Reshaping a nanobody against a Streptomyces WXG100 protein

The starting design was a 125-residue nanobody lying across two helices of its target, a WXG100 family type VII secretion protein from Streptomyces. All structures here were generated by a model, and the effects on binding were predicted from those interfaces rather than measured.

Target sequence: MAASGFDVDTHQLKNEAPKFNRESAALAKAAEKLKHSLDGLGEPWGDDEQGKKFEGVYSPHRTQIERAAHALVKGLESIGKAMKDMADNHEEADRSNASGFTSQGGGVH

Starting nanobody: QVQLVESGGGVVQPGRSLRLSCAASGSISSFNSVGWYRQAPGKQRELVASIFTEDGETNYADSVKGRFTISRDNSKNTMYLQMNSLKPEDTAVYYCYAYDLLLPGRSGDDDYYYWGQGTQVTVSS

With each chain numbered sequentially, the binder's CDR2 sat on the first helix, where F52 covered the target's K29, E32 and K33, D55 formed a salt bridge to K29, and E57 paired with both lysines. S33 in CDR1 hydrogen-bonded to the target's E32, and the framework residues Y37 and L47 met its H36. CDR3 spanned both helices, reaching the target's E32 and K35 on one and H70 through E77 on the other. Each trial altered the best design so far, the incumbent.

With Y112I, the first trial, the binder was predicted to rank alongside the starting design. The CDR3 tyrosine had rested against the target's H70 and hydrogen-bonded to it, whereas isoleucine found no lasting contact. The binder's L102 also lost touch with the target's E77. The tyrosine's bond appeared dispensable, but the replacement offered no gain and was not kept.

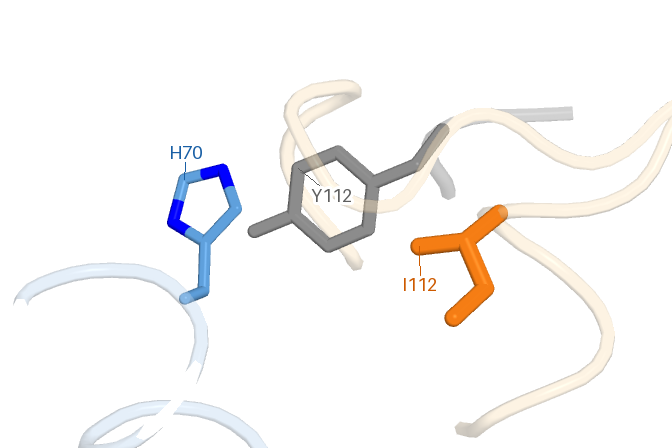
Y112I beside the target's H70, with the old side chain gray, the new one orange and target residues blue. These views use one predicted model apiece and draw its polar contacts as dashes; the text follows the consensus of the predictions, so the two can differ.

Introducing Y99V and L102S into CDR3 in trial 2 increased the predicted affinity. Valine kept the tyrosine's contact with the target's E32, while serine gave up leucine's hold on V73, K74 and E77 and only grazed K74. Elsewhere, the binder's Y37 and Y97 lost hydrogen bonds, but Y37 and R45 gained contact with the target's D39, the arginine through a salt bridge. Smaller side chains may have let the framework settle differently, though neither replacement could be credited alone. Both entered the new incumbent.

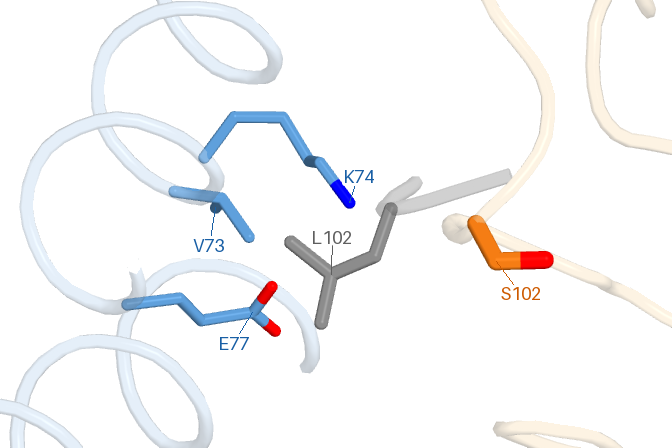
L102S with the target's V73, K74 and E77.

The V99L and Y113W variant of trial 3 showed far poorer predicted binding. In the incumbent, V99 touched the target's E32, and Y113 lay against K35 while hydrogen-bonding to H36. The variant could not be placed reliably, so there were no new contacts to interpret. Both replacements added bulk along the same helix, but this trial could not separate their effects, and both were dropped.

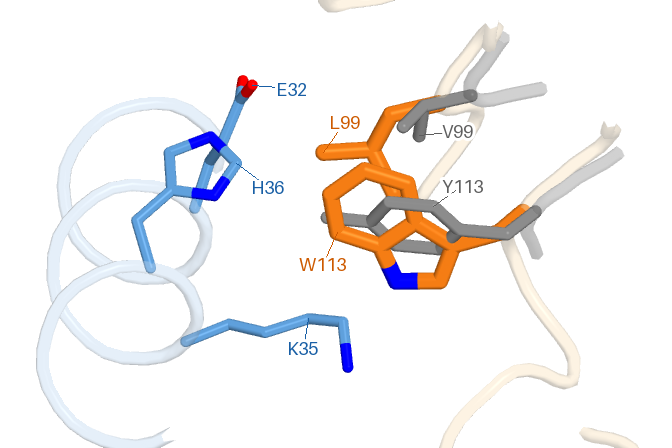
Y113W and V99L near the target's E32, K35 and H36.

With Y112T and Y113S in trial 4, the binder was expected to rank far below the incumbent. These neighboring tyrosines had contacted the target's H70 on one helix and K35 and H36 on the other, and without them no dependable binding position emerged. Threonine and serine keep a hydroxyl but lack the ring's reach and surface. Since Y112 had proved replaceable, suspicion fell on Y113 or on losing both rings together.

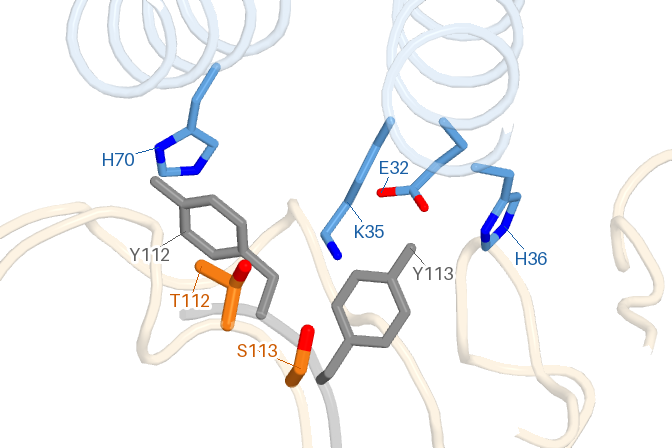
Y113S and Y112T with the target's E32, K35, H36 and H70.

Introducing D55T and E57D into CDR2 in trial 5 sharply decreased the predicted affinity. Both original acids had formed salt bridges to the target's K29, and E57 had also reached K33. Threonine removed one negative charge, and aspartate held the other on a shorter arm. The model found no convincing arrangement for this variant, so weakened pairing with the lysines was only a plausible explanation. The incumbent stayed.

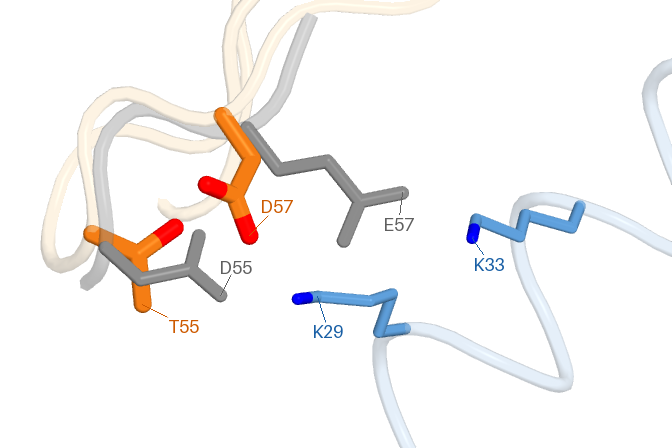
E57D and D55T with the target's K29 and K33, the variant laid onto the earlier design's pose.

The D109Y variant of trial 6 showed better predicted binding. The CDR3 aspartate had sat near the target's E66, one negative charge against another. Tyrosine instead nestled among A31, E32, K35 and E66 and made a backbone hydrogen bond to E66. Removing the repulsion and filling space between the helices probably outweighed the costs, which included a lost contact between the binder's V99 and the target's E32, and the approach of the binder's D110 to the like-charged D39. This variant became the incumbent.

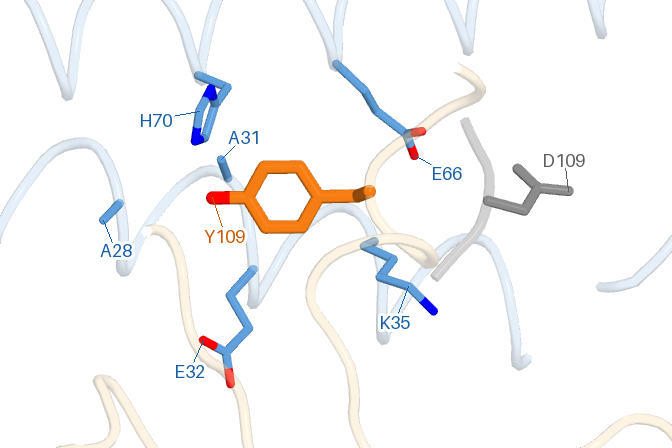
D109Y among the target's A28, A31, E32, K35, E66 and H70, the old binder laid onto the new pose.

With E57D and Y109D in trial 7, the binder was predicted to rank below the incumbent. The shorter acid at 57 still paired with the target's K29 but no longer reached K33. Aspartate at 109 surrendered the tyrosine's contacts and again faced E66. Either loss could have contributed, and neither replacement was kept. This variant differed from that of trial 5 only in retaining D55, and its much milder setback suggested that this acid mattered, at least when 57 was shortened.

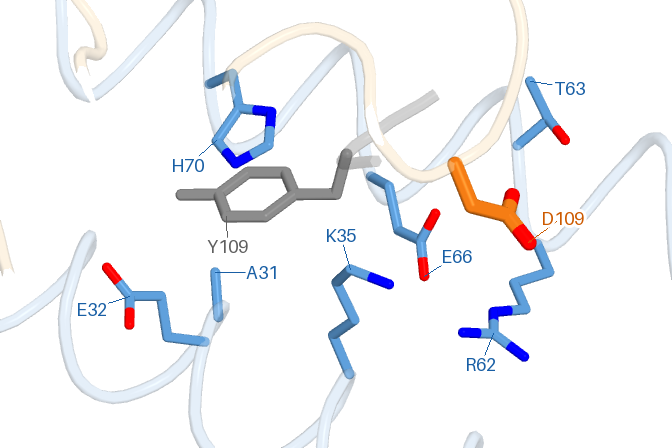
Y109D with the target's A31, E32, K35, R62, T63, E66 and H70.

Introducing Y97F and G105A into CDR3 in trial 8 left the predicted affinity about the same. Tyrosine 97 had only skimmed the target's E32 and H36, and phenylalanine settled more fully against H36. Alanine brushed the target's H70, where glycine had made no steady contact. The hydroxyl at 97 seemed unnecessary, but these small changes brought no net advantage and were not carried forward.

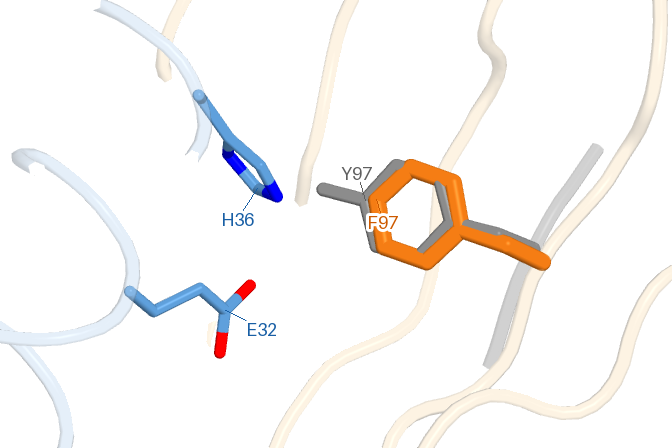
Y97F beside the target's E32 and H36.

The Y109D and Y113W variant of trial 9 showed poorer predicted binding. Aspartate 109 lost the tyrosine's seat between the helices and just grazed the target's R67. Tryptophan 113 lay along E32, K35 and H36 without the former hydrogen bond to H36. The binder's Y37 and Y97 gained hydrogen bonds, while L101 lost its backbone bond to the target's H70. Losing Y109 was the likelier cause, and the incumbent stood. The variant differed from that of trial 3 only in having valine at 99, which implicated leucine in that larger drop, at least alongside W113. Size alone could not explain this, since tyrosine had once fitted at 99.

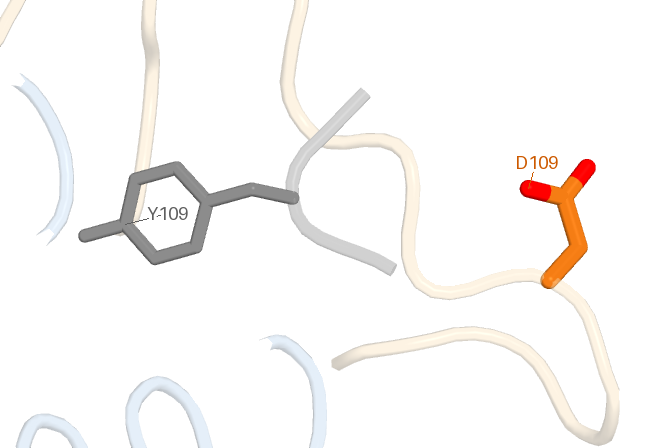
Y109D, the old binder laid onto the new pose, with no target residue close enough to be drawn.

With F52N in trial 10, the binder was expected to rank far below the incumbent. The CDR2 ring had spread over the target's K29, E32 and K33, whose side chains offer greasy carbon stems beneath their charged tips. Small, polar asparagine held none of them. The binder's E54 and E57 also lost packing contacts, and L101 lost its backbone bond to the target's H70. The ring therefore seemed to steady the wider interface, and it was retained.

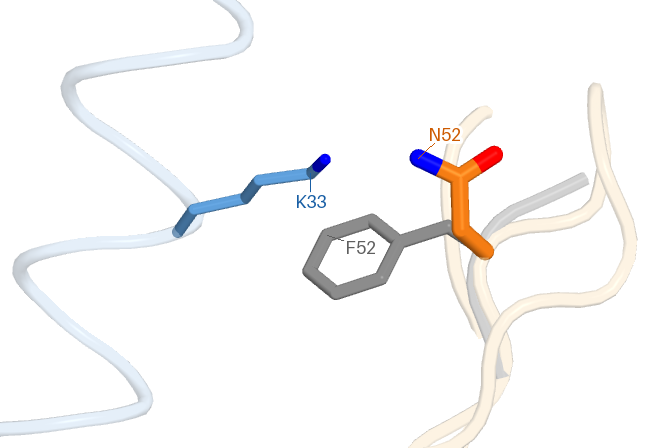
F52N near the target's K33, the old binder laid onto the new pose.

Introducing G105A and Y112I together in trial 11 increased the predicted affinity. Alanine now pressed against the target's H70, and isoleucine stayed in contact with that histidine despite lacking the tyrosine's hydrogen bond. The binder's L103 gained a backbone bond to H70, while N32 bonded to the target's E32 and V99 touched it again. Each replacement had appeared in an earlier neutral trial, in a different context, so the benefit may have depended on their fitting around H70 together. Both passed into the new incumbent.

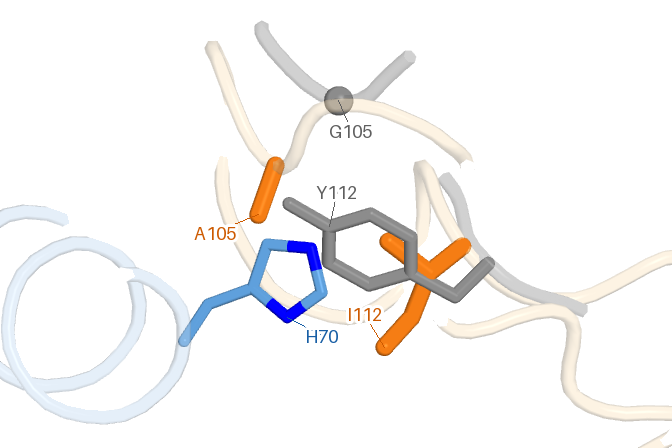
Y112I and G105A around the target's H70.

The S33R variant of trial 12 showed far poorer predicted binding. The CDR1 serine had hydrogen-bonded to the target's E32, and although arginine can pair with glutamate, no reliable complex emerged. The long, positive side chain may have been too big for this spot or too near the target's K29. Serine stayed.

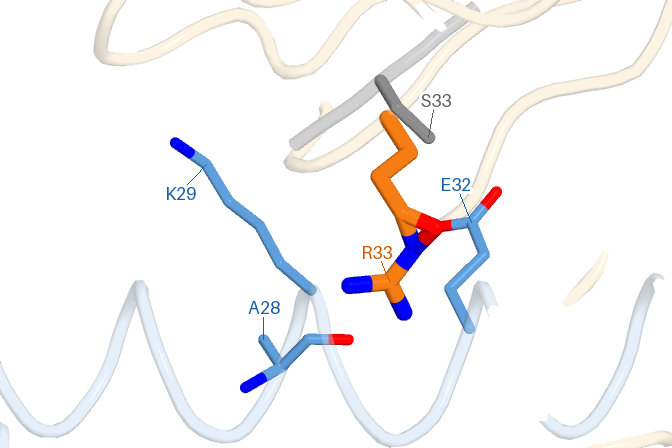
S33R with the target's A28, K29 and E32.

With S50D in trial 13, the binder was predicted to rank alongside the incumbent. This CDR2 serine had no consistent partner, and aspartate made only glancing contact with the target's H36. The added charge formed no salt bridge, which may be why it made little difference, and it was not adopted.

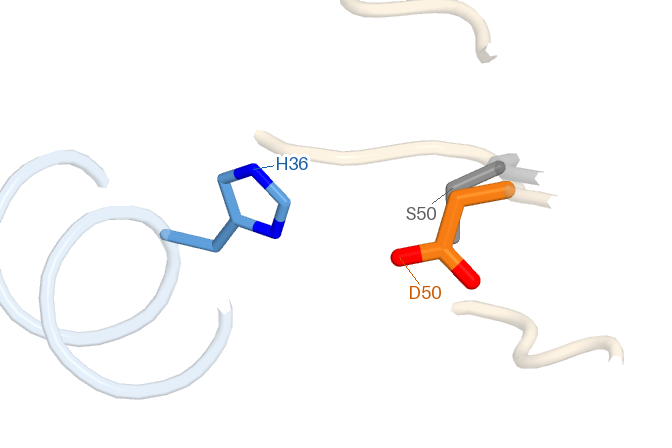
S50D beside the target's H36.

Introducing F52Y and E54G into CDR2 in trial 14 left the predicted affinity essentially unchanged. Tyrosine covered the target's K29, E32 and K33 as phenylalanine had, while glycine gave up the glutamate's contact with A25. Set beside the asparagine result, this suggested that position 52 needed a ring and could tolerate a hydroxyl, and that E54 contributed little. The incumbent was kept.

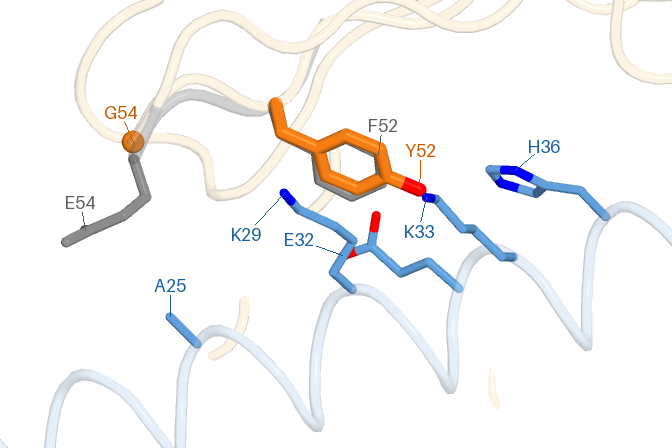
F52Y and E54G with the target's A25, K29, E32, K33 and H36.

The Y97W variant of trial 15 showed about the same predicted binding. Tryptophan leaned on the target's E32 and H36, where tyrosine had only brushed H36. However, the binder's N32 and V99 lost their interactions with E32, and F52 slipped off the target's K33. The larger ring apparently traded one set of contacts for another, and it was not kept.

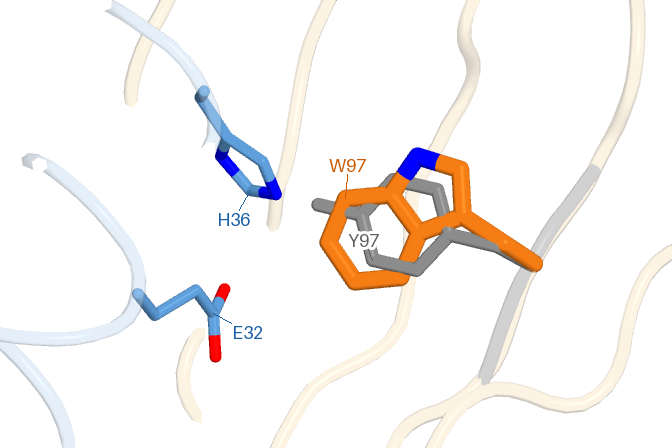
Y97W against the target's E32 and H36.

With A105G and Y109D in trial 16, the binder was expected to rank below the incumbent. Glycine only skimmed the target's R67 and H70. Aspartate kept contact with K35 and E66, including the backbone bond, but lost the tyrosine's contacts with A31, E32 and H70 and restored the like-charge encounter with E66. The effects could not be separated, although every variant returning aspartate to 109 had fared worse. Both reversions were discarded.

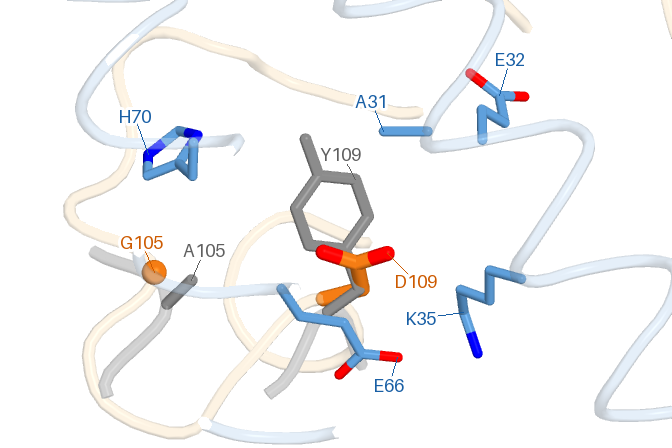
Y109D and A105G with the target's A31, E32, K35, E66 and H70.

The best design overall was therefore that of trial 11, carrying Y99V, L102S, G105A, D109Y and Y112I. Its predicted binding was far better than that of the start, though its modelled interface was only moderately certain.

Final nanobody: QVQLVESGGGVVQPGRSLRLSCAASGSISSFNSVGWYRQAPGKQRELVASIFTEDGETNYADSVKGRFTISRDNSKNTMYLQMNSLKPEDTAVYYCYAVDLSLPARSGYDDIYYWGQGTQVTVSS

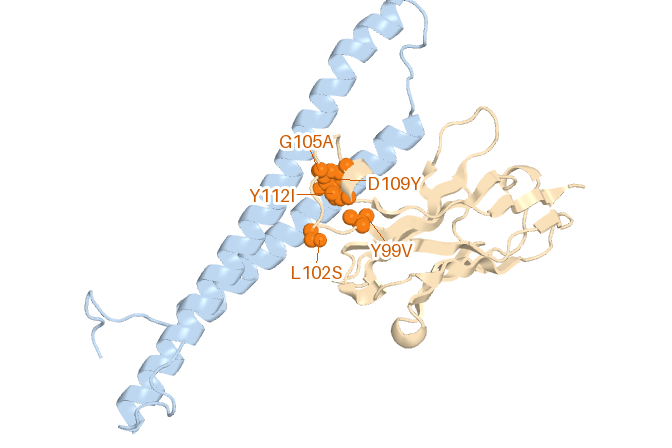
The whole final complex, with the target pale blue, the binder pale orange and side chains that differ from the start as orange spheres.

Against this target, the predictions favored aromatic rings laid over the stems of charged side chains: phenylalanine or tyrosine at binder position 52 across the target's K29, E32 and K33, and tyrosine at 109 between the helices. They also supported keeping D55 and E57 opposite the target's lysines, a small serine at 33 facing E32 and, less certainly, a ring at 113 by K35 and H36. Valine at 99 and serine at 102 were favored as a pair, as were nonpolar alanine at 105 and isoleucine at 112 around the target's H70. Positions 50, 54 and 97 seemed tolerant of what was tried. The predictions argued against an acid at 109 near the target's E66, asparagine at 52, arginine at 33, leucine at 99 alongside tryptophan at 113, weakening both acids at 55 and 57, and replacing both rings at 112 and 113 with small polar residues.